Sequence variants of a minibinder against a Bacillaceae histidine triad protein

The starting design is a helical minibinder of 63 residues, and the modelling finds no definite way for it to sit on its target, a histidine triad (HIT) protein from Bacillaceae. Every structure and binding effect described here is computed, and none is measured.

The target sequence is: MSDCIFCAIRDGQLPATKLYEDEHVLAFYNIQQITKGHTLVIPKQHHEAIFDLPPETASHLFSVVPKLATALKESYSCKGLNIVNNNGRIAGQTVFHYHLHLVPRYGEEGIYSNIWNKEASPDHLNGLEPYTERFKATLNSSI

The starting binder is: GETRKERLIRVGRRFIERYARDAGGNPPKLALARRMQAALDRFAAIPNPTTADVRRLLYEMPK

The predicted pose of the binder on its target:
């Protein structure tokens, strides 16, 4: 899509520091380095979010991601790595071309903790059975 | 056709419009949208923008 920033980077129309490229996958630094080495990994095909991602495209992407993650860990000597994928505006997606953030962690960044610090309801499992049944039925009909 | 500068202005404008629309009236998000628009306007005023000018603009756009 010509209106997509990541498609423009893929096509050489916008600058980026490309770290990896093959027929299906492109990896480049996020220009806003949340942590040193913050990398974006995208399929070359334009799909807005995980809900639109064909299985073959997902397979190509994840055939490469472990190698990229290992290379980041070794070259940056990071202590850990977050792989973050936001799908939909409510989940924080701002560029609607499916992408993974590889975020090296060195400690004390103060990021990512909000999800795990949210107070949970003591009755979170109550009332889930009809949703569980619907989920399983949806999976069986989609396969 | 469309030059690289012209495409970036068009892409940047649409990005900002979508971001502002998705902000739902949230004041910090609307302030960021205005900051992005100001950065786009400054970029548009550069007759022959360099790679550094493009990176400065892209830096303002959350990914």
């Amino acid at each position: 899509m010509s209106d997509c920033i990541f498609c423009a980077i893929r096509d050489g129309q916008l600058p980026a520091t490309k770290l990896y490229e093959d027929e299906h996958v492109l990896a480049f630094y996020n220009i806003q380095q949340i942590t040193k080495g913050h990398t974006l990994v995208i399929p070359k095909q334009h799909h807005e979010a995980i809900f639109d991602l064909p299985p073959e495209t997902a397979s190509h992407l994840f055939s490469v991601v472990p190698k990229l993650a290992t290379a980041l860990k070794e070259s940056y000597s990071c202590k850990g790595l977050n792989i973050v994928n936001n799908n939909g505006r409510i989940a924080g997606q701002t560029v609607f071309h499916y992408h993974l953030h590889l975020v090296p962690r060195y400690g004390e960044e103060g990021i990512y903790s909000n999800i795990w610090n949210k107070e949970a309801s003591p009755d979170h499992l109550n009332g889930l059975e009809p949703y569980t049944e619907r989920f399983k039925a949806t999976l069986n009909s989609s396969i | 056709g469309e030059t690289r500068k012209e495409r970036l202005i068009r892409v940047g404008r649409r990005f900002i419009e979508r971001y502002a629309r998705d902000a739902g009236g949230n004041p910090p998000k609307l302030a960021l949208a205005r900051r992005m628009q100001a950065a786009l306007d400054r970029f548009a005023a550069i007759p022959n923008p360099t790679t550094a000018d493009v990176r400065r603009l892209l830096y303002e756009m959350p990914k």

Each variant puts one mutation into the working design, meaning the best binder up to that point, and is compared with it.

Once Y59S is introduced, the design becomes a tighter binder in the prediction. With tyrosine at this position in helix 3 there is no settled complex to inspect. With serine the binder takes up a defined position, and residue 59 makes a backbone hydrogen bond to target Q32. Since that bond does not need the serine hydroxyl, the likely benefit is the removal of a bulky ring that keeps the helix from approaching. Y59S is carried forward.

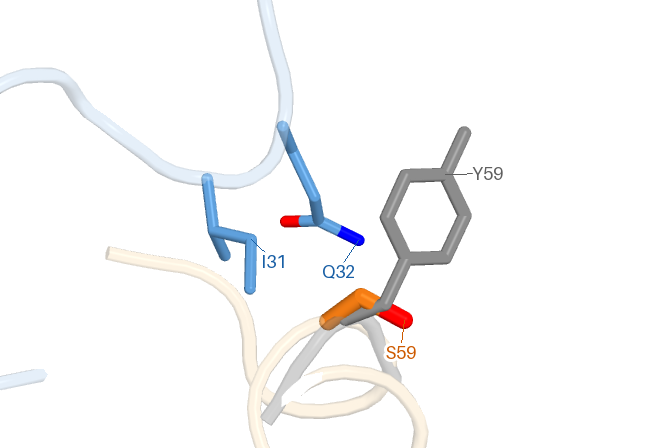
Y59S beside target I31 and Q32, with the old side chain in gray, the new one in orange and the target residues in blue. Each close-up shows one of several predicted models, with close polar atoms joined by dashes; a bond that most other predictions lack is treated as absent in the text.

Should the binder carry L58R, its predicted affinity falls sharply. L58, also in helix 3, rests against target P15, and with arginine there the binder no longer docks convincingly. A proline ring offers a nonpolar surface that suits leucine and probably gives nothing back for the cost of burying a charge. Leucine stays.

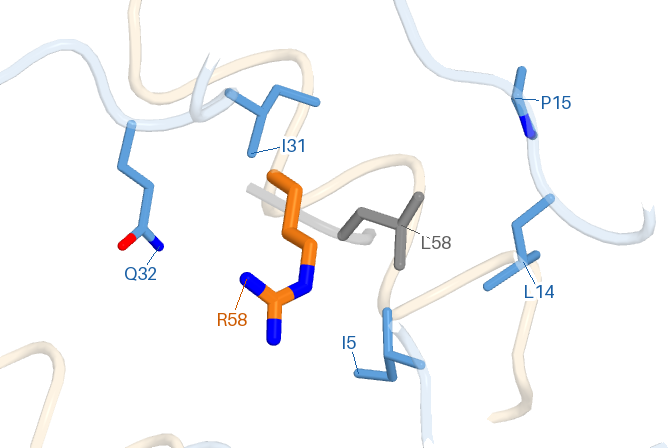
L58R with target I5, L14, P15, I31 and Q32.

Honestly, the P62D mutant looks like a long step backward in the model. P62 lies in the binder's C-terminal loop and makes a backbone hydrogen bond to target T94, whereas the aspartate variant has no reliable placement. Proline restricts the backbone, so it may hold this tail in the shape the bond requires. Aspartate would loosen it and add a charge as well. The working design keeps P62.

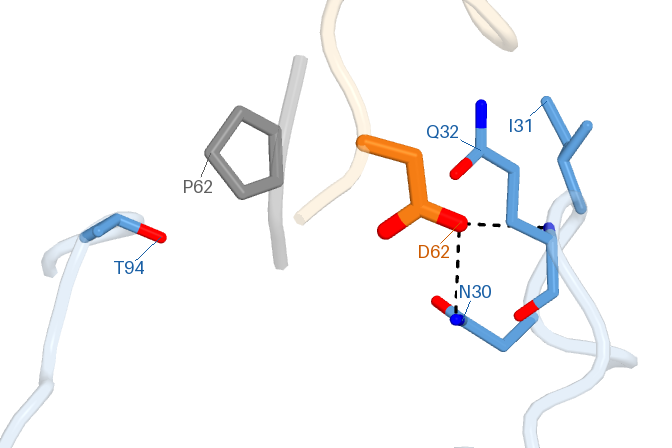
P62D with target N30, I31, Q32 and T94.

Following D22P, the binder is predicted to bind much more weakly. D22 in helix 1 lies against target R89, a sensible neighbour for an acidic residue, and the proline variant loses its defined position on the target. Proline lacks the amide hydrogen that a helix uses, so a distorted helix could matter as much as the lost contact. The mutation is dropped.

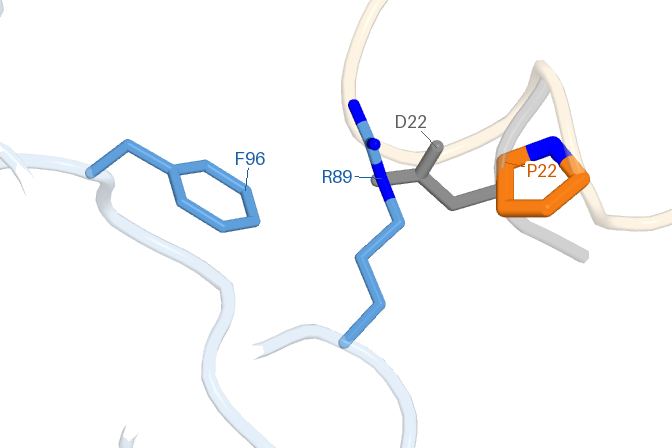
D22P near target R89 and F96.

Once S59G is introduced, the design becomes a far weaker binder by the calculation. S59 has its backbone hydrogen bond to target Q32, and although glycine could in principle make the same bond, no clear complex emerges. With both tyrosine and glycine faring poorly here, my reading is that the position needs a small residue that still steadies the helix, and glycine is too flexible. Serine remains.

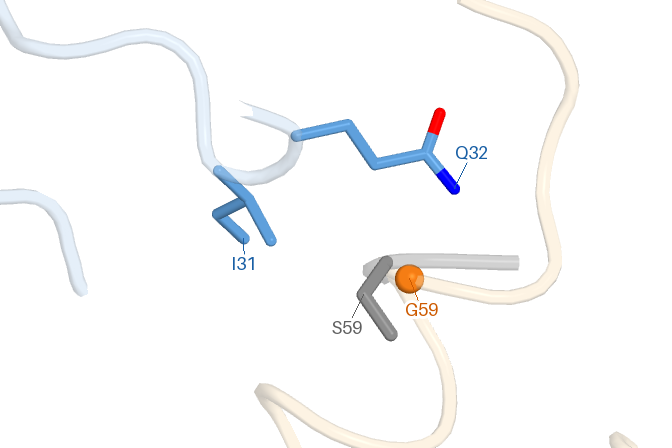
S59G beside target I31 and Q32.

Should the binder carry K63F, its affinity is expected to rise. The terminal lysine lies against target F6 and V95 and makes a backbone hydrogen bond to target H101. Phenylalanine keeps that packing and also reaches target I5 and L40, while its backbone bonds to target N30 instead. Nearby, binder M61 gains a backbone hydrogen bond to target Q32. The side chains around residue 63 form a hydrophobic pocket, which a ring probably suits better than a chain ending in a charge. K63F joins Y59S in the working design.

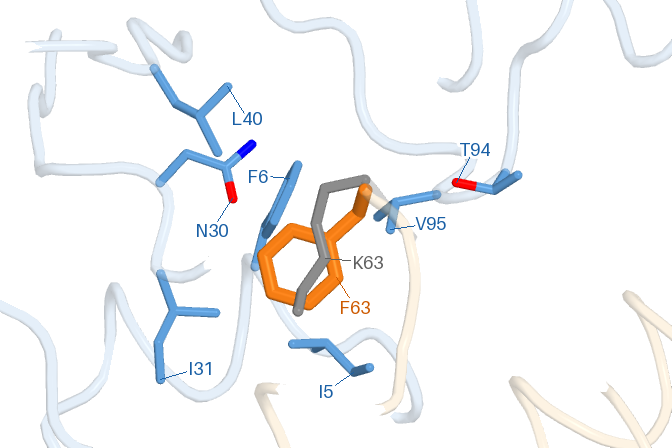
K63F among target I5, F6, N30, I31, L40, T94 and V95.

The R18W mutant honestly looks like a major setback for predicted binding. From helix 1, R18 forms a salt bridge with target E48 and leans on target F96. With tryptophan, the model cannot place the binder with any certainty. An indole might pack against phenylalanine, but it cannot replace the charge pair, and it may be too broad and rigid for the space. R18 is retained.

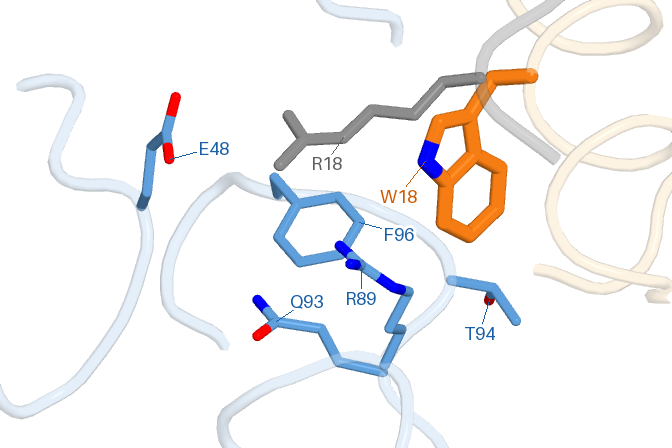
R18W with target E48, R89, Q93, T94 and F96.

Following R55D, modelled binding is far weaker. R55 in helix 3 touches target I31, and the aspartate variant fails to settle on the target. The arginine has no salt bridge to the target to lose, so I suspect its long aliphatic stem is the useful part. Aspartate is short and would hold a carboxylate close to a nonpolar surface. It is not taken up.

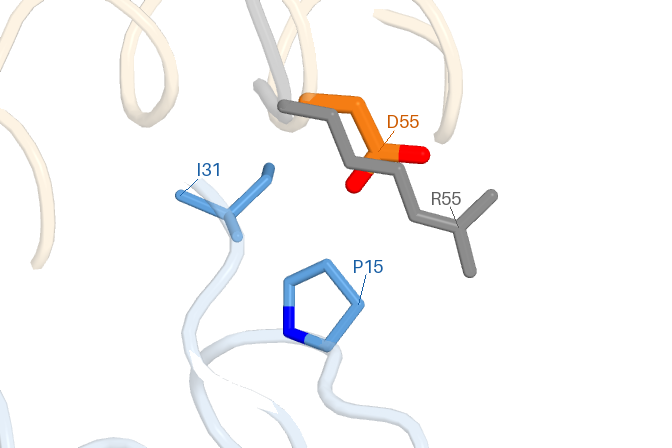
R55D near target P15 and I31.

Once R14N is introduced, the binder is computed to be neither appreciably tighter nor weaker. R14 in helix 1 lies against target D3 and forms a salt bridge with it. Asparagine stays in touch with that residue and hydrogen bonds to its backbone, while binder R7 picks up a contact with target M1. One polar interaction seems to stand in for another, and the working design keeps arginine.

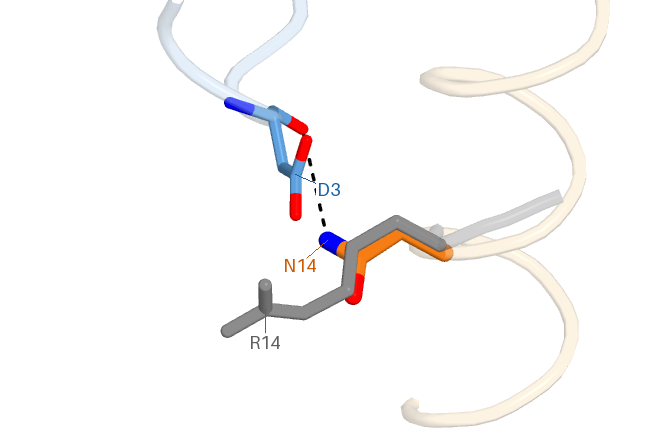
R14N beside target D3.

Should the binder carry R4K, its predicted affinity holds steady. Either side chain, near the start of helix 1, rests against target Q13. Both are long and positively charged, and this contact apparently has no special need for the guanidinium group. R4 stays.

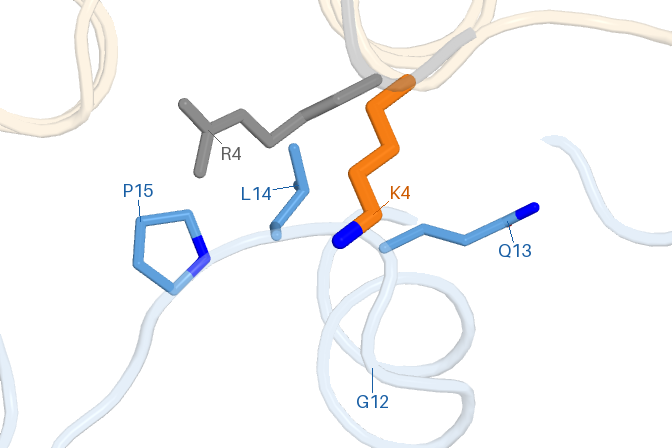
R4K with target G12, Q13, L14 and P15.

Honestly, the R10E mutant looks like a step backward in the calculation. Binder R10, in helix 1, forms a salt bridge with target D3 and a hydrogen bond to the backbone of target S2. Glutamate makes no lasting contact with the target, plausibly because the aspartate repels it and it cannot donate that hydrogen bond. Binder R4 gains a bond to the backbone of target Q13, and binder R7 touches target M1, but these do not make up the difference. The mutation is left behind.

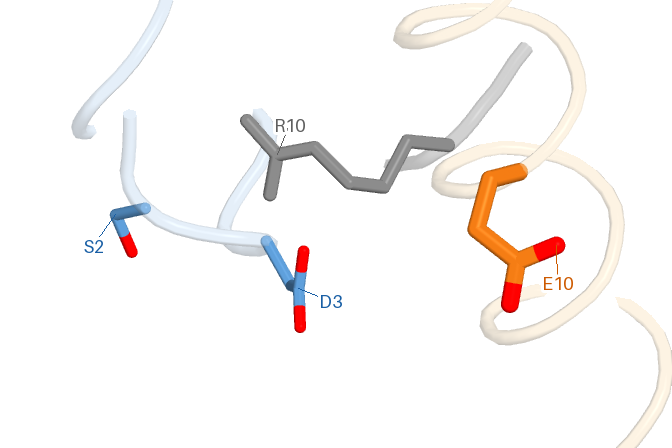
Binder R10E near target S2 and D3.

Following V54F, the binder is predicted to bind much more strongly. Valine at this helix 3 position reaches only target P15, whereas phenylalanine covers target L14 as well. Contacts along helix 1 shift too. Binder R4 hydrogen bonds to the backbone of target Q13, and binder R7 gains a salt bridge with target D3, though it also comes near the like charge of target R10. Meanwhile binder R10 loses its bond to the backbone of target S2, and binder R14 gives up its packing and salt bridge with target D3. Fuller burial of the hydrophobic patch is the simplest explanation, although the polar rearrangement may contribute. The working design becomes V54F+Y59S+K63F.

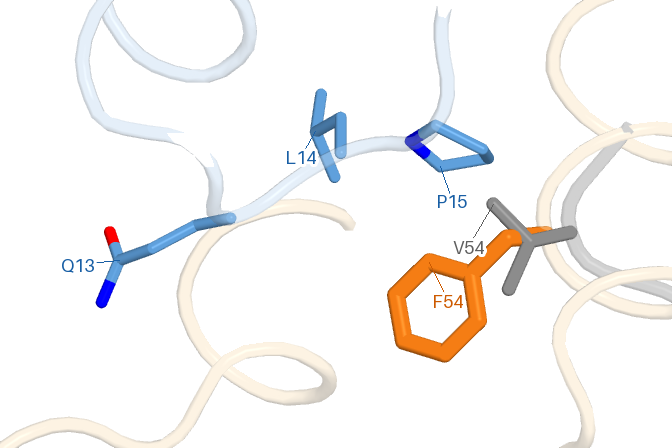
V54F with target Q13, L14 and P15.

Once L8M is introduced, the modelled binder is about as tight as before. Leucine and methionine both reach from helix 1 to target L14. They are similar in size and both nonpolar, so they presumably cover it about equally well. L8 is kept.

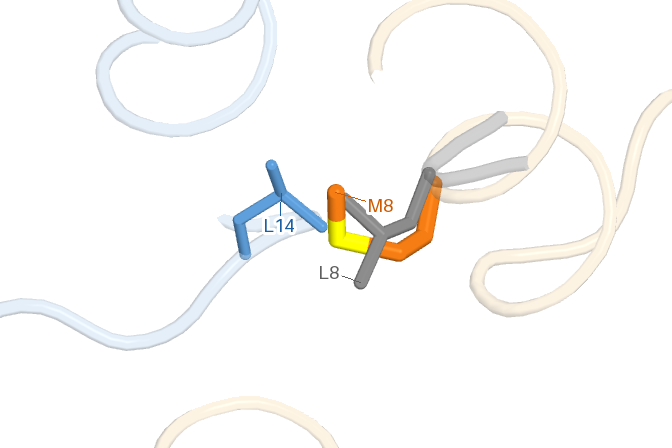
L8M beside target L14.

Should the binder carry F63L, its affinity is expected to stay roughly level. Leucine still sits against target I5, F6 and V95, but lacks the contact with target L40 and the backbone hydrogen bond to target N30. This suggests that the pocket mainly wants a sizeable hydrophobic group, and that neither aromaticity nor those extra contacts are essential. F63 remains in the working design.

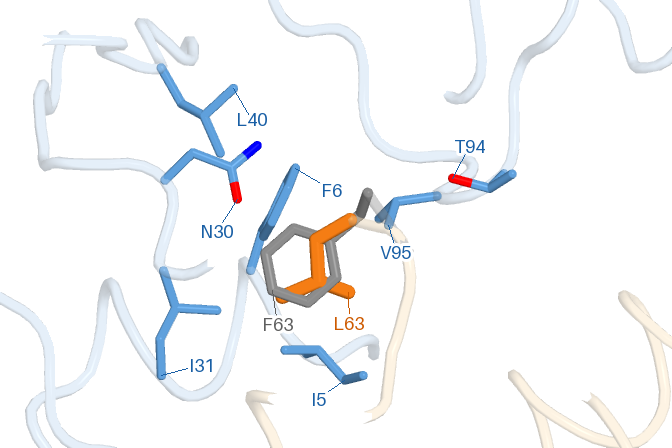
F63L among target I5, F6, N30, I31, L40, T94 and V95.

The R14Y mutant, honestly, looks like a loss of predicted affinity. In the current working design, R14 hydrogen bonds to the backbone of target D3, whereas tyrosine merely lies against that residue. Binder R7 also loses its salt bridge with target D3, although it moves clear of target R10, and binder R10 recovers its bond to the backbone of target S2. Asparagine is tolerated here, albeit in an earlier background, so the position seems to favor a side chain that can make a polar contact with target D3. Arginine stays.

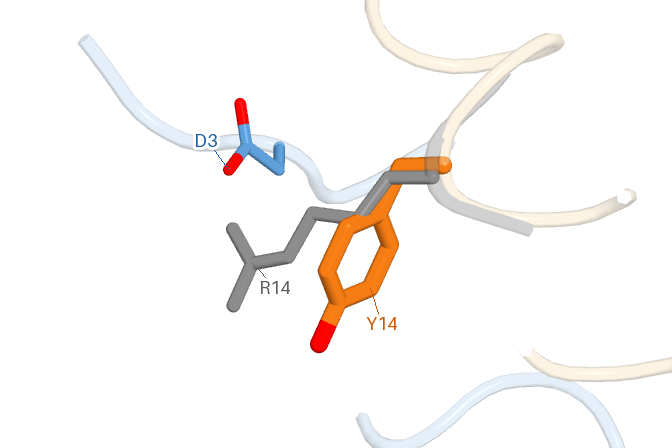
R14Y beside target D3.

Following S59A, the binder is computed to bind about as strongly as before. Serine by now touches target I31 as well as making its backbone hydrogen bond to target Q32, and alanine does both. The hydroxyl therefore looks dispensable, which fits the idea that this position needs a small side chain without the flexibility of glycine. The working design keeps serine.

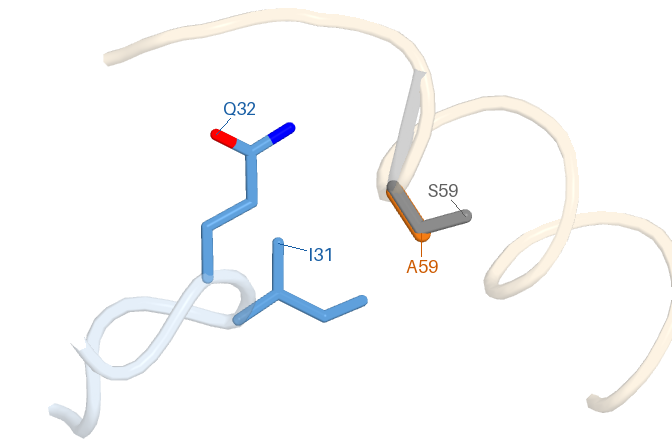
S59A beside target I31 and Q32.

Once R55L is introduced, the prediction is for neither a tighter nor a weaker binder. R55 now lies across target P15 and I31, and leucine holds on to the proline alone. Binder L58 picks up a contact with target I31 as binder S59 loses one. Set beside R55D, this suggests that position 55 contributes nonpolar surface and can do without its positive charge. R55 is retained.

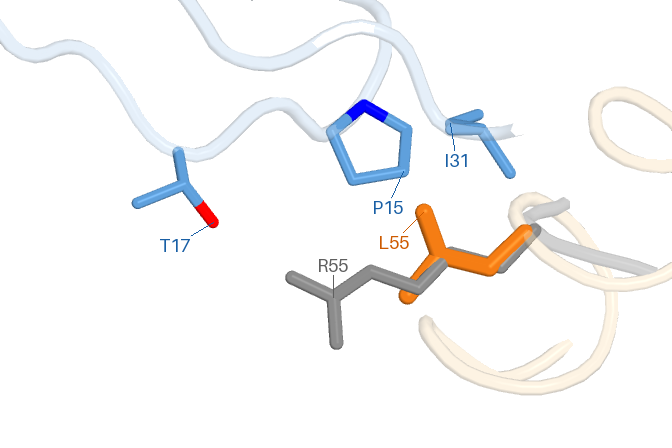
R55L with target P15, T17 and I31.

The best design overall is V54F+Y59S+K63F. It has a well-defined modelled interface and is predicted to bind far better than the starting design.

Its sequence is: GETRKERLIRVGRRFIERYARDAGGNPPKLALARRMQAALDRFAAIPNPTTADFRRLLSEMPF

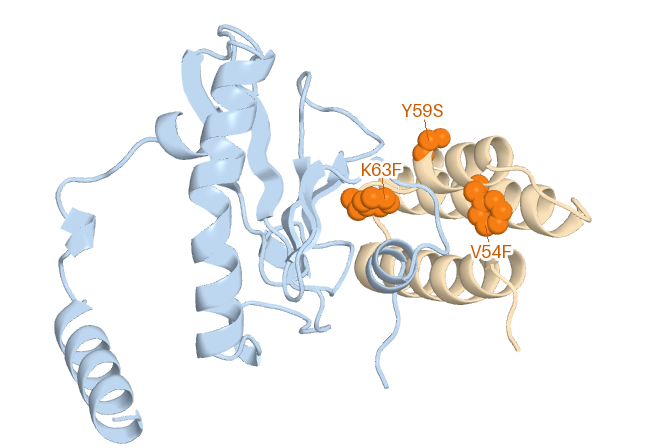
The whole final complex, with the target in pale blue, the binder in pale orange and the side chains that differ from the start as orange spheres.

What the predictions favor against this target is hydrophobic coverage in two places, with a close backbone approach between them. Target L14 and P15 form a patch covered by binder L8, T51, F54, R55 and L58. There, phenylalanine serves much better than valine at binder position 54, leucine or methionine will do at 8, and arginine or leucine at 55. The pocket of target I5, F6, L40 and V95 favors a large nonpolar residue at binder position 63, either phenylalanine or leucine. Between these sites, binder position 59 wants serine or alanine, and proline is worth keeping at 62, in a stretch whose backbone bonds to target Q32 and T94.

Along helix 1, the predictions favor keeping binder R10 near target D3, a polar partner for that aspartate at binder position 14, and binder R18 and D22 against target F96 and R89, respectively. Binder position 4 accepts arginine or lysine. Binder R7, V11, F15 and Y19 also line the interface, though no variant tests them. The changes to avoid, on these calculations, are arginine at binder position 58, an acid at 10, 55 or 62, a bulky aromatic at 14, 18 or 59, and helix-weakening residues such as proline at 22 or glycine at 59.